User: The target is an NADP-dependent oxidoreductase domain-containing protein from Eubacteriales.

Target sequence: MTYLGENIPKLGFGLMRLPQNNGEIDIEQVKEMVDRFMAAGFTYFDTAFGYNEGKSEIAARQALVERYPRESYQLATKLPAWEANSAAEARAMFQTSLERTGAGYFDFYLLQL

Starting binder: DPERARKILEIVEDLVEAQLEAVKARHPNDELRVTVEVRPNGLIVRIERRAGGRTKPAAVIAADGPRFSADERIRRSQ

Computed backbone of the complex, before any changes:
Amino acid sequence: MTYLGENIPKLGFGLMRLPQNNGEIDIEQVKEMVDRFMAAGFTYFDTAFGYNEGKSEIAARQALVERYPRESYQLATKLPAWEANSAAEARAMFQTSLERTGAGYFDFYLLQL
Amino acid sequence: DPERARKILEIVEDLVEAQLEAVKARHPNDELRVTVEVRPNGLIVRIERRAGGRTKPAAVIAADGPRFSADERIRRSQ
């Protein structure tokens, strides 16, 4: 299956497991990792609604979205679709992810079934 | 399960509208094109934008498994 990421370099930055300091995400280290990743020529970032109880999406805002031009990267996130009982509930989760990340829109939005 | 499939389609339709609104808000002067690919196990919606003579992806919405667009190496890149 290649059509979703066909024209994007295959290496991506996953925000599921981020470095922590005293149980909190170490945002300064995440910023460093993002900078090295971007300097190496890669642009794809992957998070999800539930990663680290929503803190991964916030970390994406702090380390990536606030610091790089929006068109210089692709941000993917995910909806736990079976947890949404209606379009309204799914829309609310989508809006929460937009608010957390500050992304304006998502390059990839995956409904986890 | 026909009822679950119907609920997913309603969610996808609404989320496509939400992403169209969001992309248009960010790129109000770009032409937008939506294409839909229906597959036996899922649905892929692509929003493309045309800016300055270039056509580029703007957003993709996929209703598919969690390993669809990510492989094990992407998760390990941290």

The structures and outcomes here are computed predictions, not laboratory measurements.

The first trial is Q19->E with R49->E. Binder Q19 touches target F94 and hydrogen-bonds to the F106 backbone, while binder R49 grazes target E71. Does the pair make the binder stick better?

Model: No, predicted binding is far worse. The binder cannot be placed reliably, so no contacts explain the loss. The starting binder remains the working design.

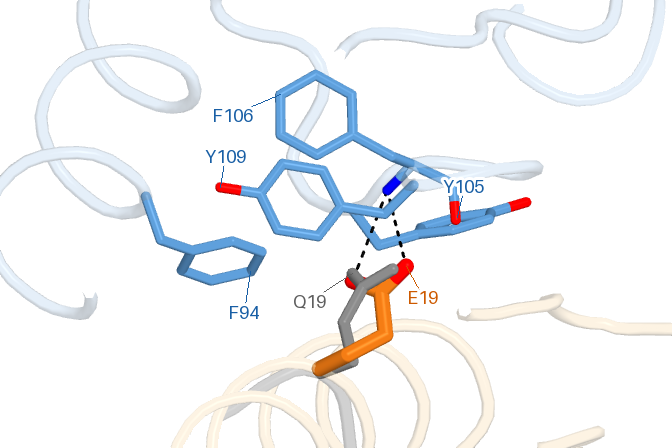
Q19->E near target F94 and F106, with the old side chain gray, the new one orange and target residues blue. The close-ups each come from a single predicted structure, whose polar contacts are dashed; the text follows the consensus of the predictions, so the two can differ.

User: Binder loop residue H27 hydrogen-bonds to target E71. Does H27->F sacrifice binding strength?

Model: No, predicted strength improves. The binder shifts, and F27 rests against target E71 and Y105, probably benefiting from aromatic packing with the tyrosine. F27 joins the working design.

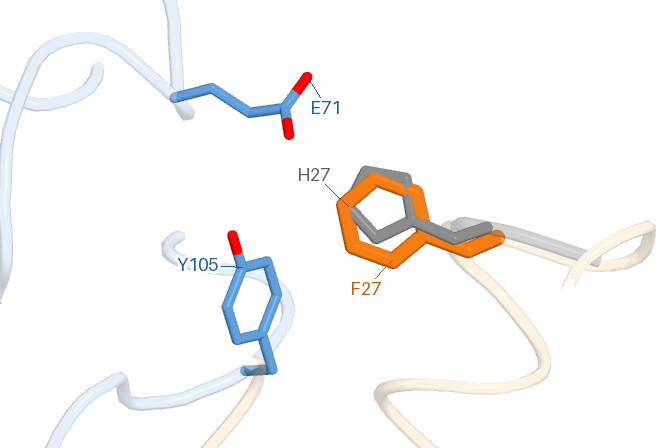
H27->F beside target E71 and Y105.

User: In another binder loop, D64 now has no stable partner and P66 touches target L4 and L110. Does D64->E with P66->A make a weaker binder?

Model: No, a stronger one is predicted, and both substitutions are kept. The pose changes, bringing binder A63 against target L111. Both new residues only graze the target, so the benefit may be indirect.

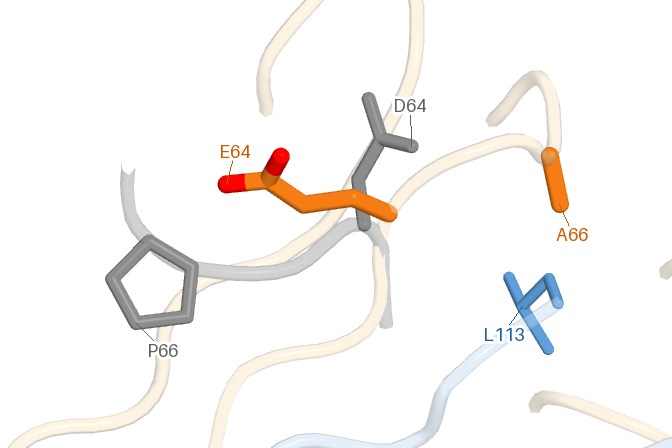
P66->A and D64->E near target L113, with the old binder overlaid on the new pose.

User: Next come K7->R, A59->S, V60->T and A63->V. Binder K7 grazes target N85. In the binder's third strand, A59 brushes target F106 and D107, V60 touches target L4 and F108 while pairing with the backbone, and A63 meets target L111. Does binding improve?

Model: Yes, it is predicted to, and all four carry forward. Binder S59 hydrogen-bonds to the target F106 backbone, and T60 retains the pairing and target F108. Binder V63 stays on target L111, while R7 has no lasting contact. The added bond may help, but no substitution is isolated.

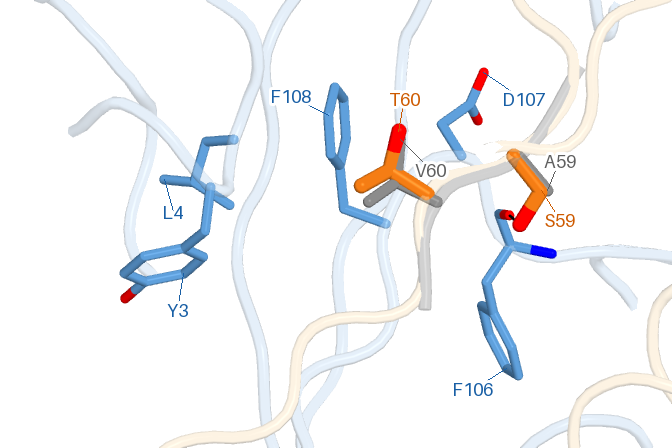
V60->T and A59->S beside target L4, F106, D107 and F108.

User: R4, in the binder's first helix, skims target L113. Does R4->L cost strength?

Model: Yes, predicted strength drops, so R4 stays. The leucine finds no steady partner, and the binder shifts, moving V63 from target L111 to L113. That rearrangement may be the cost.

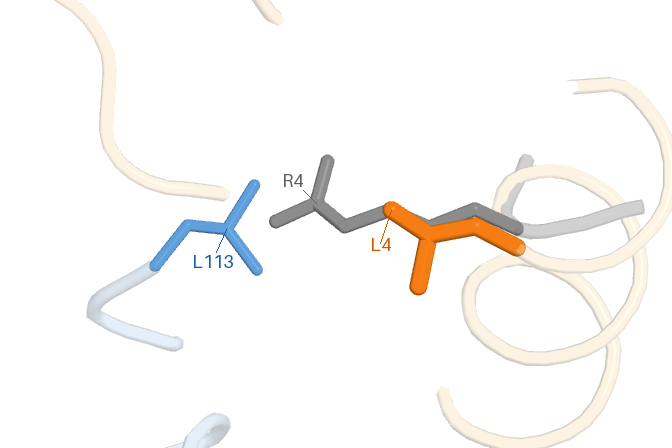
R4->L near target L113.

User: Binder I8 touches target L113, and R26 meets target Y105 and salt-bridges to E71. Binder I44 touches target Y3, and T60 pairs with target D107 and Y109. Do I8->W, R26->E, I44->V and T60->H weaken binding?

Model: Yes, modelled binding is weaker, and none is kept. Binder W8 adds target A81 and W82, and H60 preserves the pairing, but E26 loses the salt bridge and V44 leaves target Y3. Those losses could outweigh the extra packing.

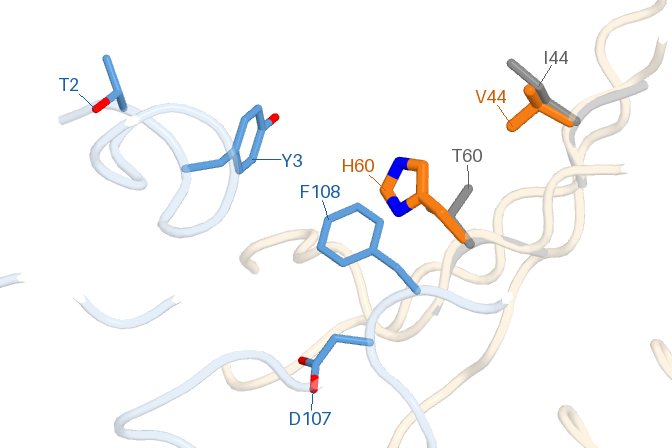
T60->H and I44->V near target Y3, D107 and F108.

User: Binder A18 sits against target F94, and loop residue G65 brushes target L113. Does A18->L with G65->S tighten binding?

Model: No, predicted binding is much worse, and both are dropped. Binder L18 adds target R91, and S65 packs against target L113. However, binder D14 and L15 lose contacts with the target helix at A87, A90 and R91, suggesting that added bulk disturbs the fit.

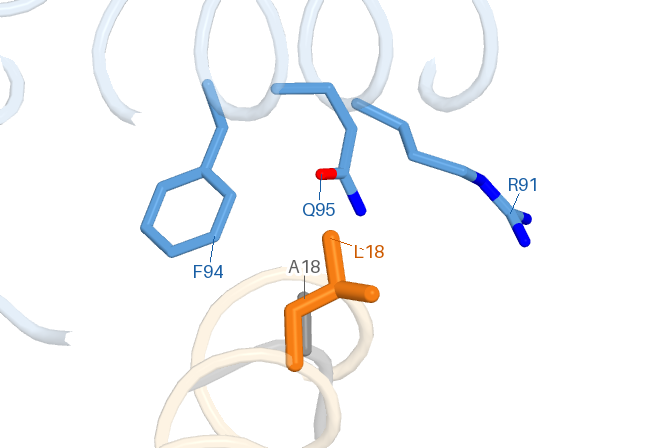
A18->L beside target R91, F94 and Q95.

User: Binder D14 touches target A87 and holds R91 through a salt bridge and a backbone hydrogen bond. Binder R26 bridges to target E71. Does D14->A with R26->A sacrifice strength?

Model: No, predicted strength is roughly preserved, and the working design stands. The alanines still touch target A87 and Y105, respectively. Both salt bridges vanish, so they may contribute little, as is common where water competes.

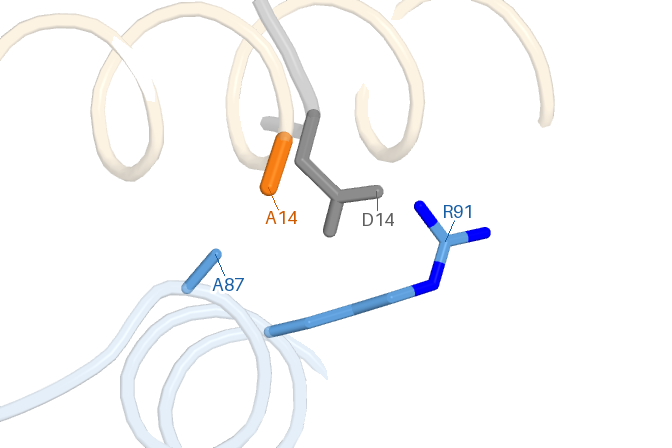
D14->A beside target A87 and R91.

User: Binder Q19 contacts target F94, Y105 and the F106 backbone, while I61 grazes target Y109 and L111. Does Q19->A with I61->V make a weaker binder?

Model: No, computed binding is about unchanged, and neither is adopted. In a shifted pose, binder A19 retains target F94 and V61 skims target Y109. The glutamine's hydrogen bond appears dispensable.

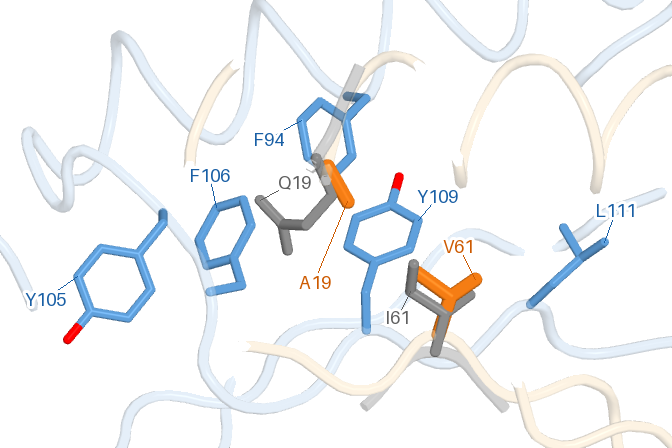
Q19->A and I61->V near target F94, F106, Y109 and L111.

User: Binder F27 lies against target E71 and Y105. Does the reversal F27->H improve binding?

Model: No, predicted binding is far worse, so F27 stays. Histidine regains the hydrogen bond to target E71 but loses Y105, and two bonds to target R91 disappear. This supports the value of packing against the tyrosine.

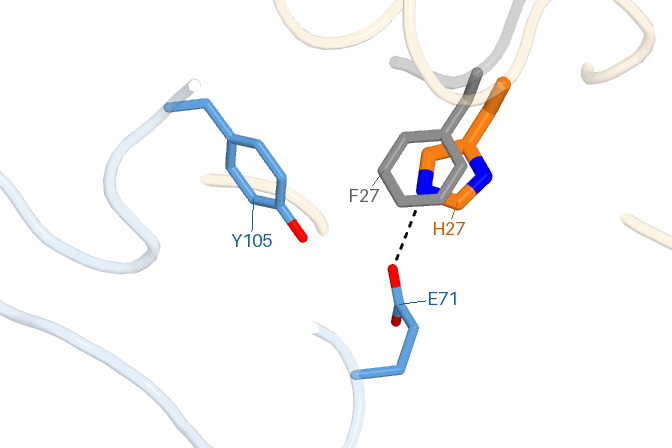
F27->H beside target E71 and Y105.

User: Binder T60 pairs with target D107 and Y109. In the working design, E64 pairs with the target backbone at L111 and L113 and also contacts Y3 and L110. Does T60->V with E64->S give up strength?

Model: Yes, predicted strength falls, and neither is kept. Binder V60 preserves its pairing, while S64 only brushes the target. The lost loop contacts might matter, but this trial cannot separate the substitutions.

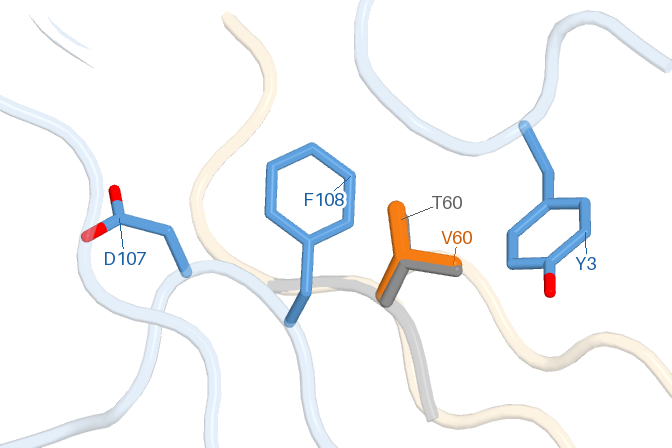
T60->V near target Y3, D107 and F108.

User: Binder D14 engages target A87 and R91, and strand residue A58 skims target Y105, F106 and D107. Does D14->G with A58->V weaken the binder?

Model: Yes, it is predicted to be weaker, so both are discarded. Binder V58 packs against target Y105, but G14 hardly reaches target R91. Since alanine is tolerated at 14, glycine may destabilize the helix, or the valine may fit poorly.

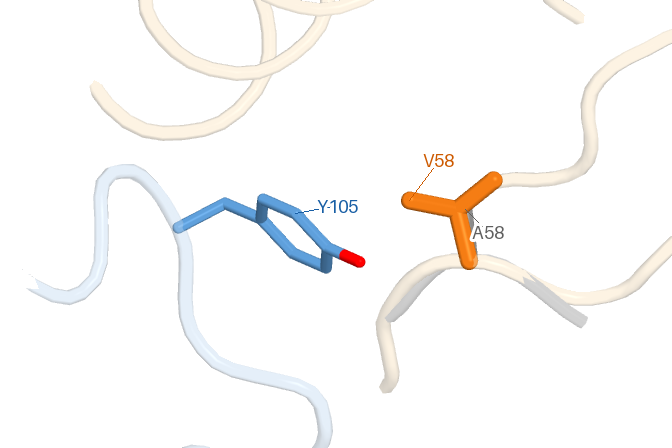
A58->V beside target Y105.

User: D14->A with E64->S replaces binder residues bonded to target R91 and Y3, respectively. Does the binder stick better?

Model: No, predicted binding stays roughly level, and the working design is unchanged. Binder A14 touches target A87, and S64 here keeps the backbone bonds to target L111 and L113. Serine is apparently tolerable, so the earlier loss may involve T60->V or that particular combination.

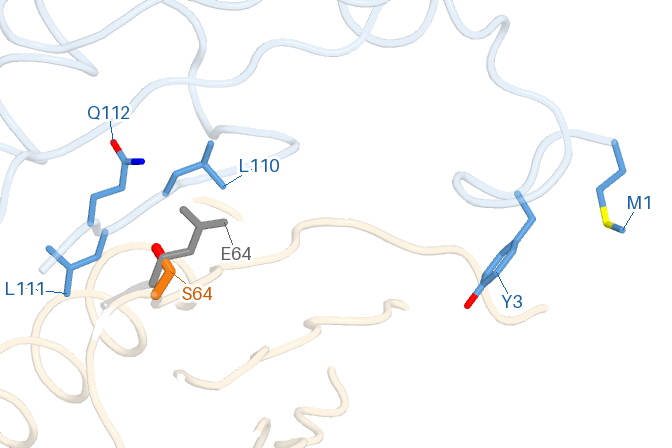
E64->S near target Y3, L110, L111 and Q112.

User: Binder A62 touches target Y3 and pairs with the Y109 and L111 backbone. Does A62->E sacrifice strength?

Model: Yes, modelled strength declines, so A62 remains. Glutamate keeps the pairing but trades target Y3 for L110. A charge beside that leucine is probably unfavorable.

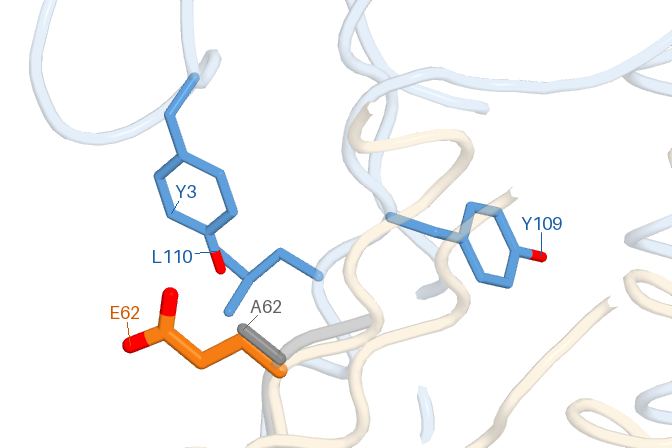
A62->E beside target Y3, Y109 and L110.

User: Binder helix residue V12 grazes target L111, and Q19 contacts target F94, Y105 and F106. Does V12->F with Q19->A make a weaker binder?

Model: No, a stronger one is predicted, and both enter the working design. Binder F12 packs against target L111, and A19 retains target F94. As the pose shifts, binder I11, L15 and I61 gain target L111, L79 and Y109, respectively. The earlier neutral trial containing Q19->A hints that F12 drives the gain by extending hydrophobic packing, though the two may cooperate.

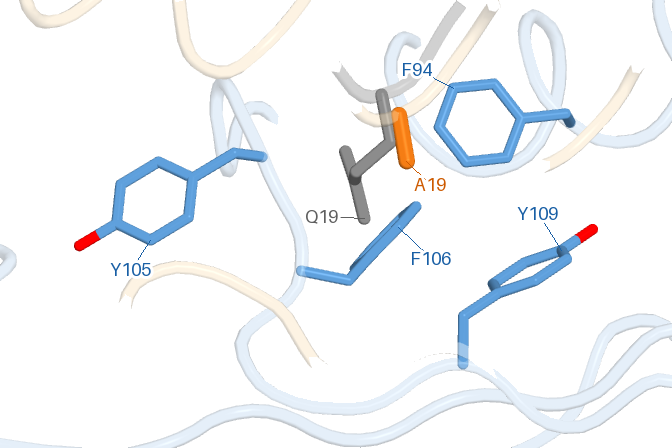
Q19->A near target F94, Y105, F106 and Y109.

User: Binder A62 now makes only its backbone bonds to target Y109 and L111. Does A62->S improve binding?

Model: No, predicted binding is about the same, and A62 stays. Serine keeps both bonds despite a shift in pose, suggesting that either small side chain fits.

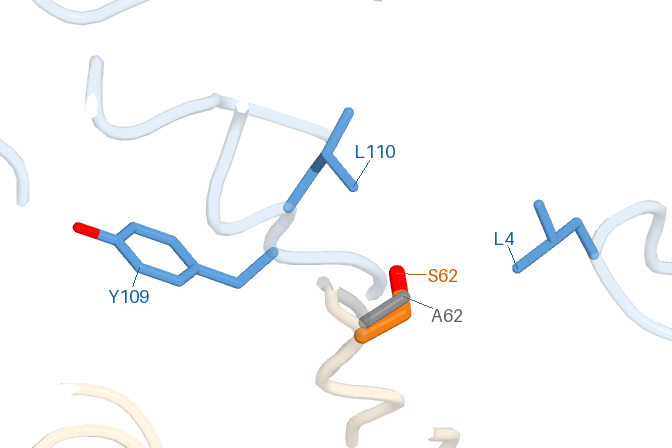
A62->S near target L4, Y109 and L110.

User: Binder D14 holds target R91, and L15 nestles among target L79, A90, F94, Y109 and L111. Binder A22 touches target Y105, and E64 now skims target L110 through L113. Do D14->L, L15->F, A22->Q and E64->N cost strength?

Model: Yes, predicted strength falls sharply, and none is kept. The binder shifts, with L14 losing target R91 and F15 losing target Y109. Binder Q22 moves to target F94 and L98, and N64 makes only glancing contact. Larger residues at 15 and 22 may crowd the interface, but neither is isolated.

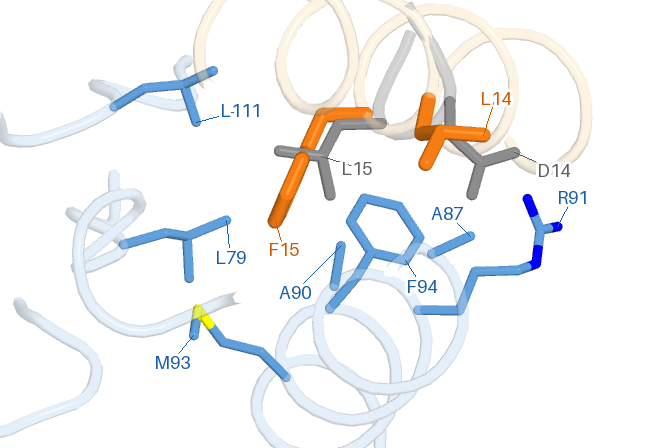
L15->F and D14->L among target L79, A87, R91, F94 and L111.

User: Which design is best overall, and what does this target want?

Model: The working design carrying K7->R, V12->F, Q19->A, H27->F, A59->S, V60->T, A63->V, D64->E and P66->A is best, with a confidently modelled interface and far better predicted binding than the start.

Final binder: DPERARRILEIFEDLVEAALEAVKARFPNDELRVTVEVRPNGLIVRIERRAGGRTKPASTIAVEGARFSADERIRRSQ

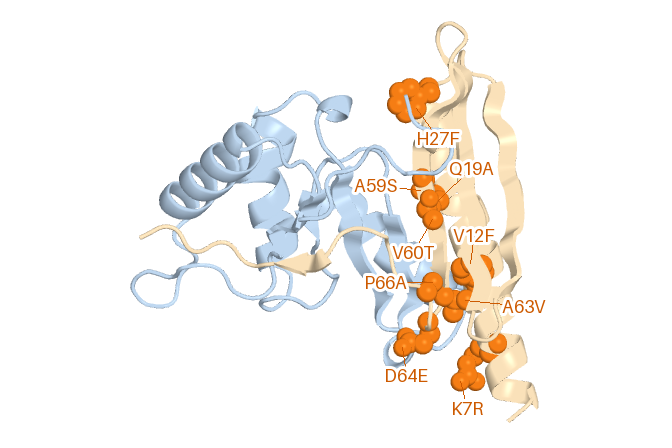
The final complex, with the target pale blue, the binder pale orange and side chains that differ from the start as orange spheres.

The predictions favor a hydrophobic helix face, with binder I11, F12 and L15 around target L111 and small residues at 18, 19 and 22 against target F94 and Y105. Binder F27 beside target Y105 is the best-supported single choice. They also favor binder strand 59 to 63 running along target F106 to L113, with serine at 59, threonine at 60, a small uncharged residue at 62 and hydrophobic residues at 61 and 63. The salt bridges from binder D14 and R26 appear dispensable.

On the binder, the predictions disfavor histidine at 27, glutamate at 62 and leucine at 4. Glycine at 14, extra bulk at 15, 18 or 22, and glutamates at 19 and 49 also look risky, though that evidence comes only from combined substitutions.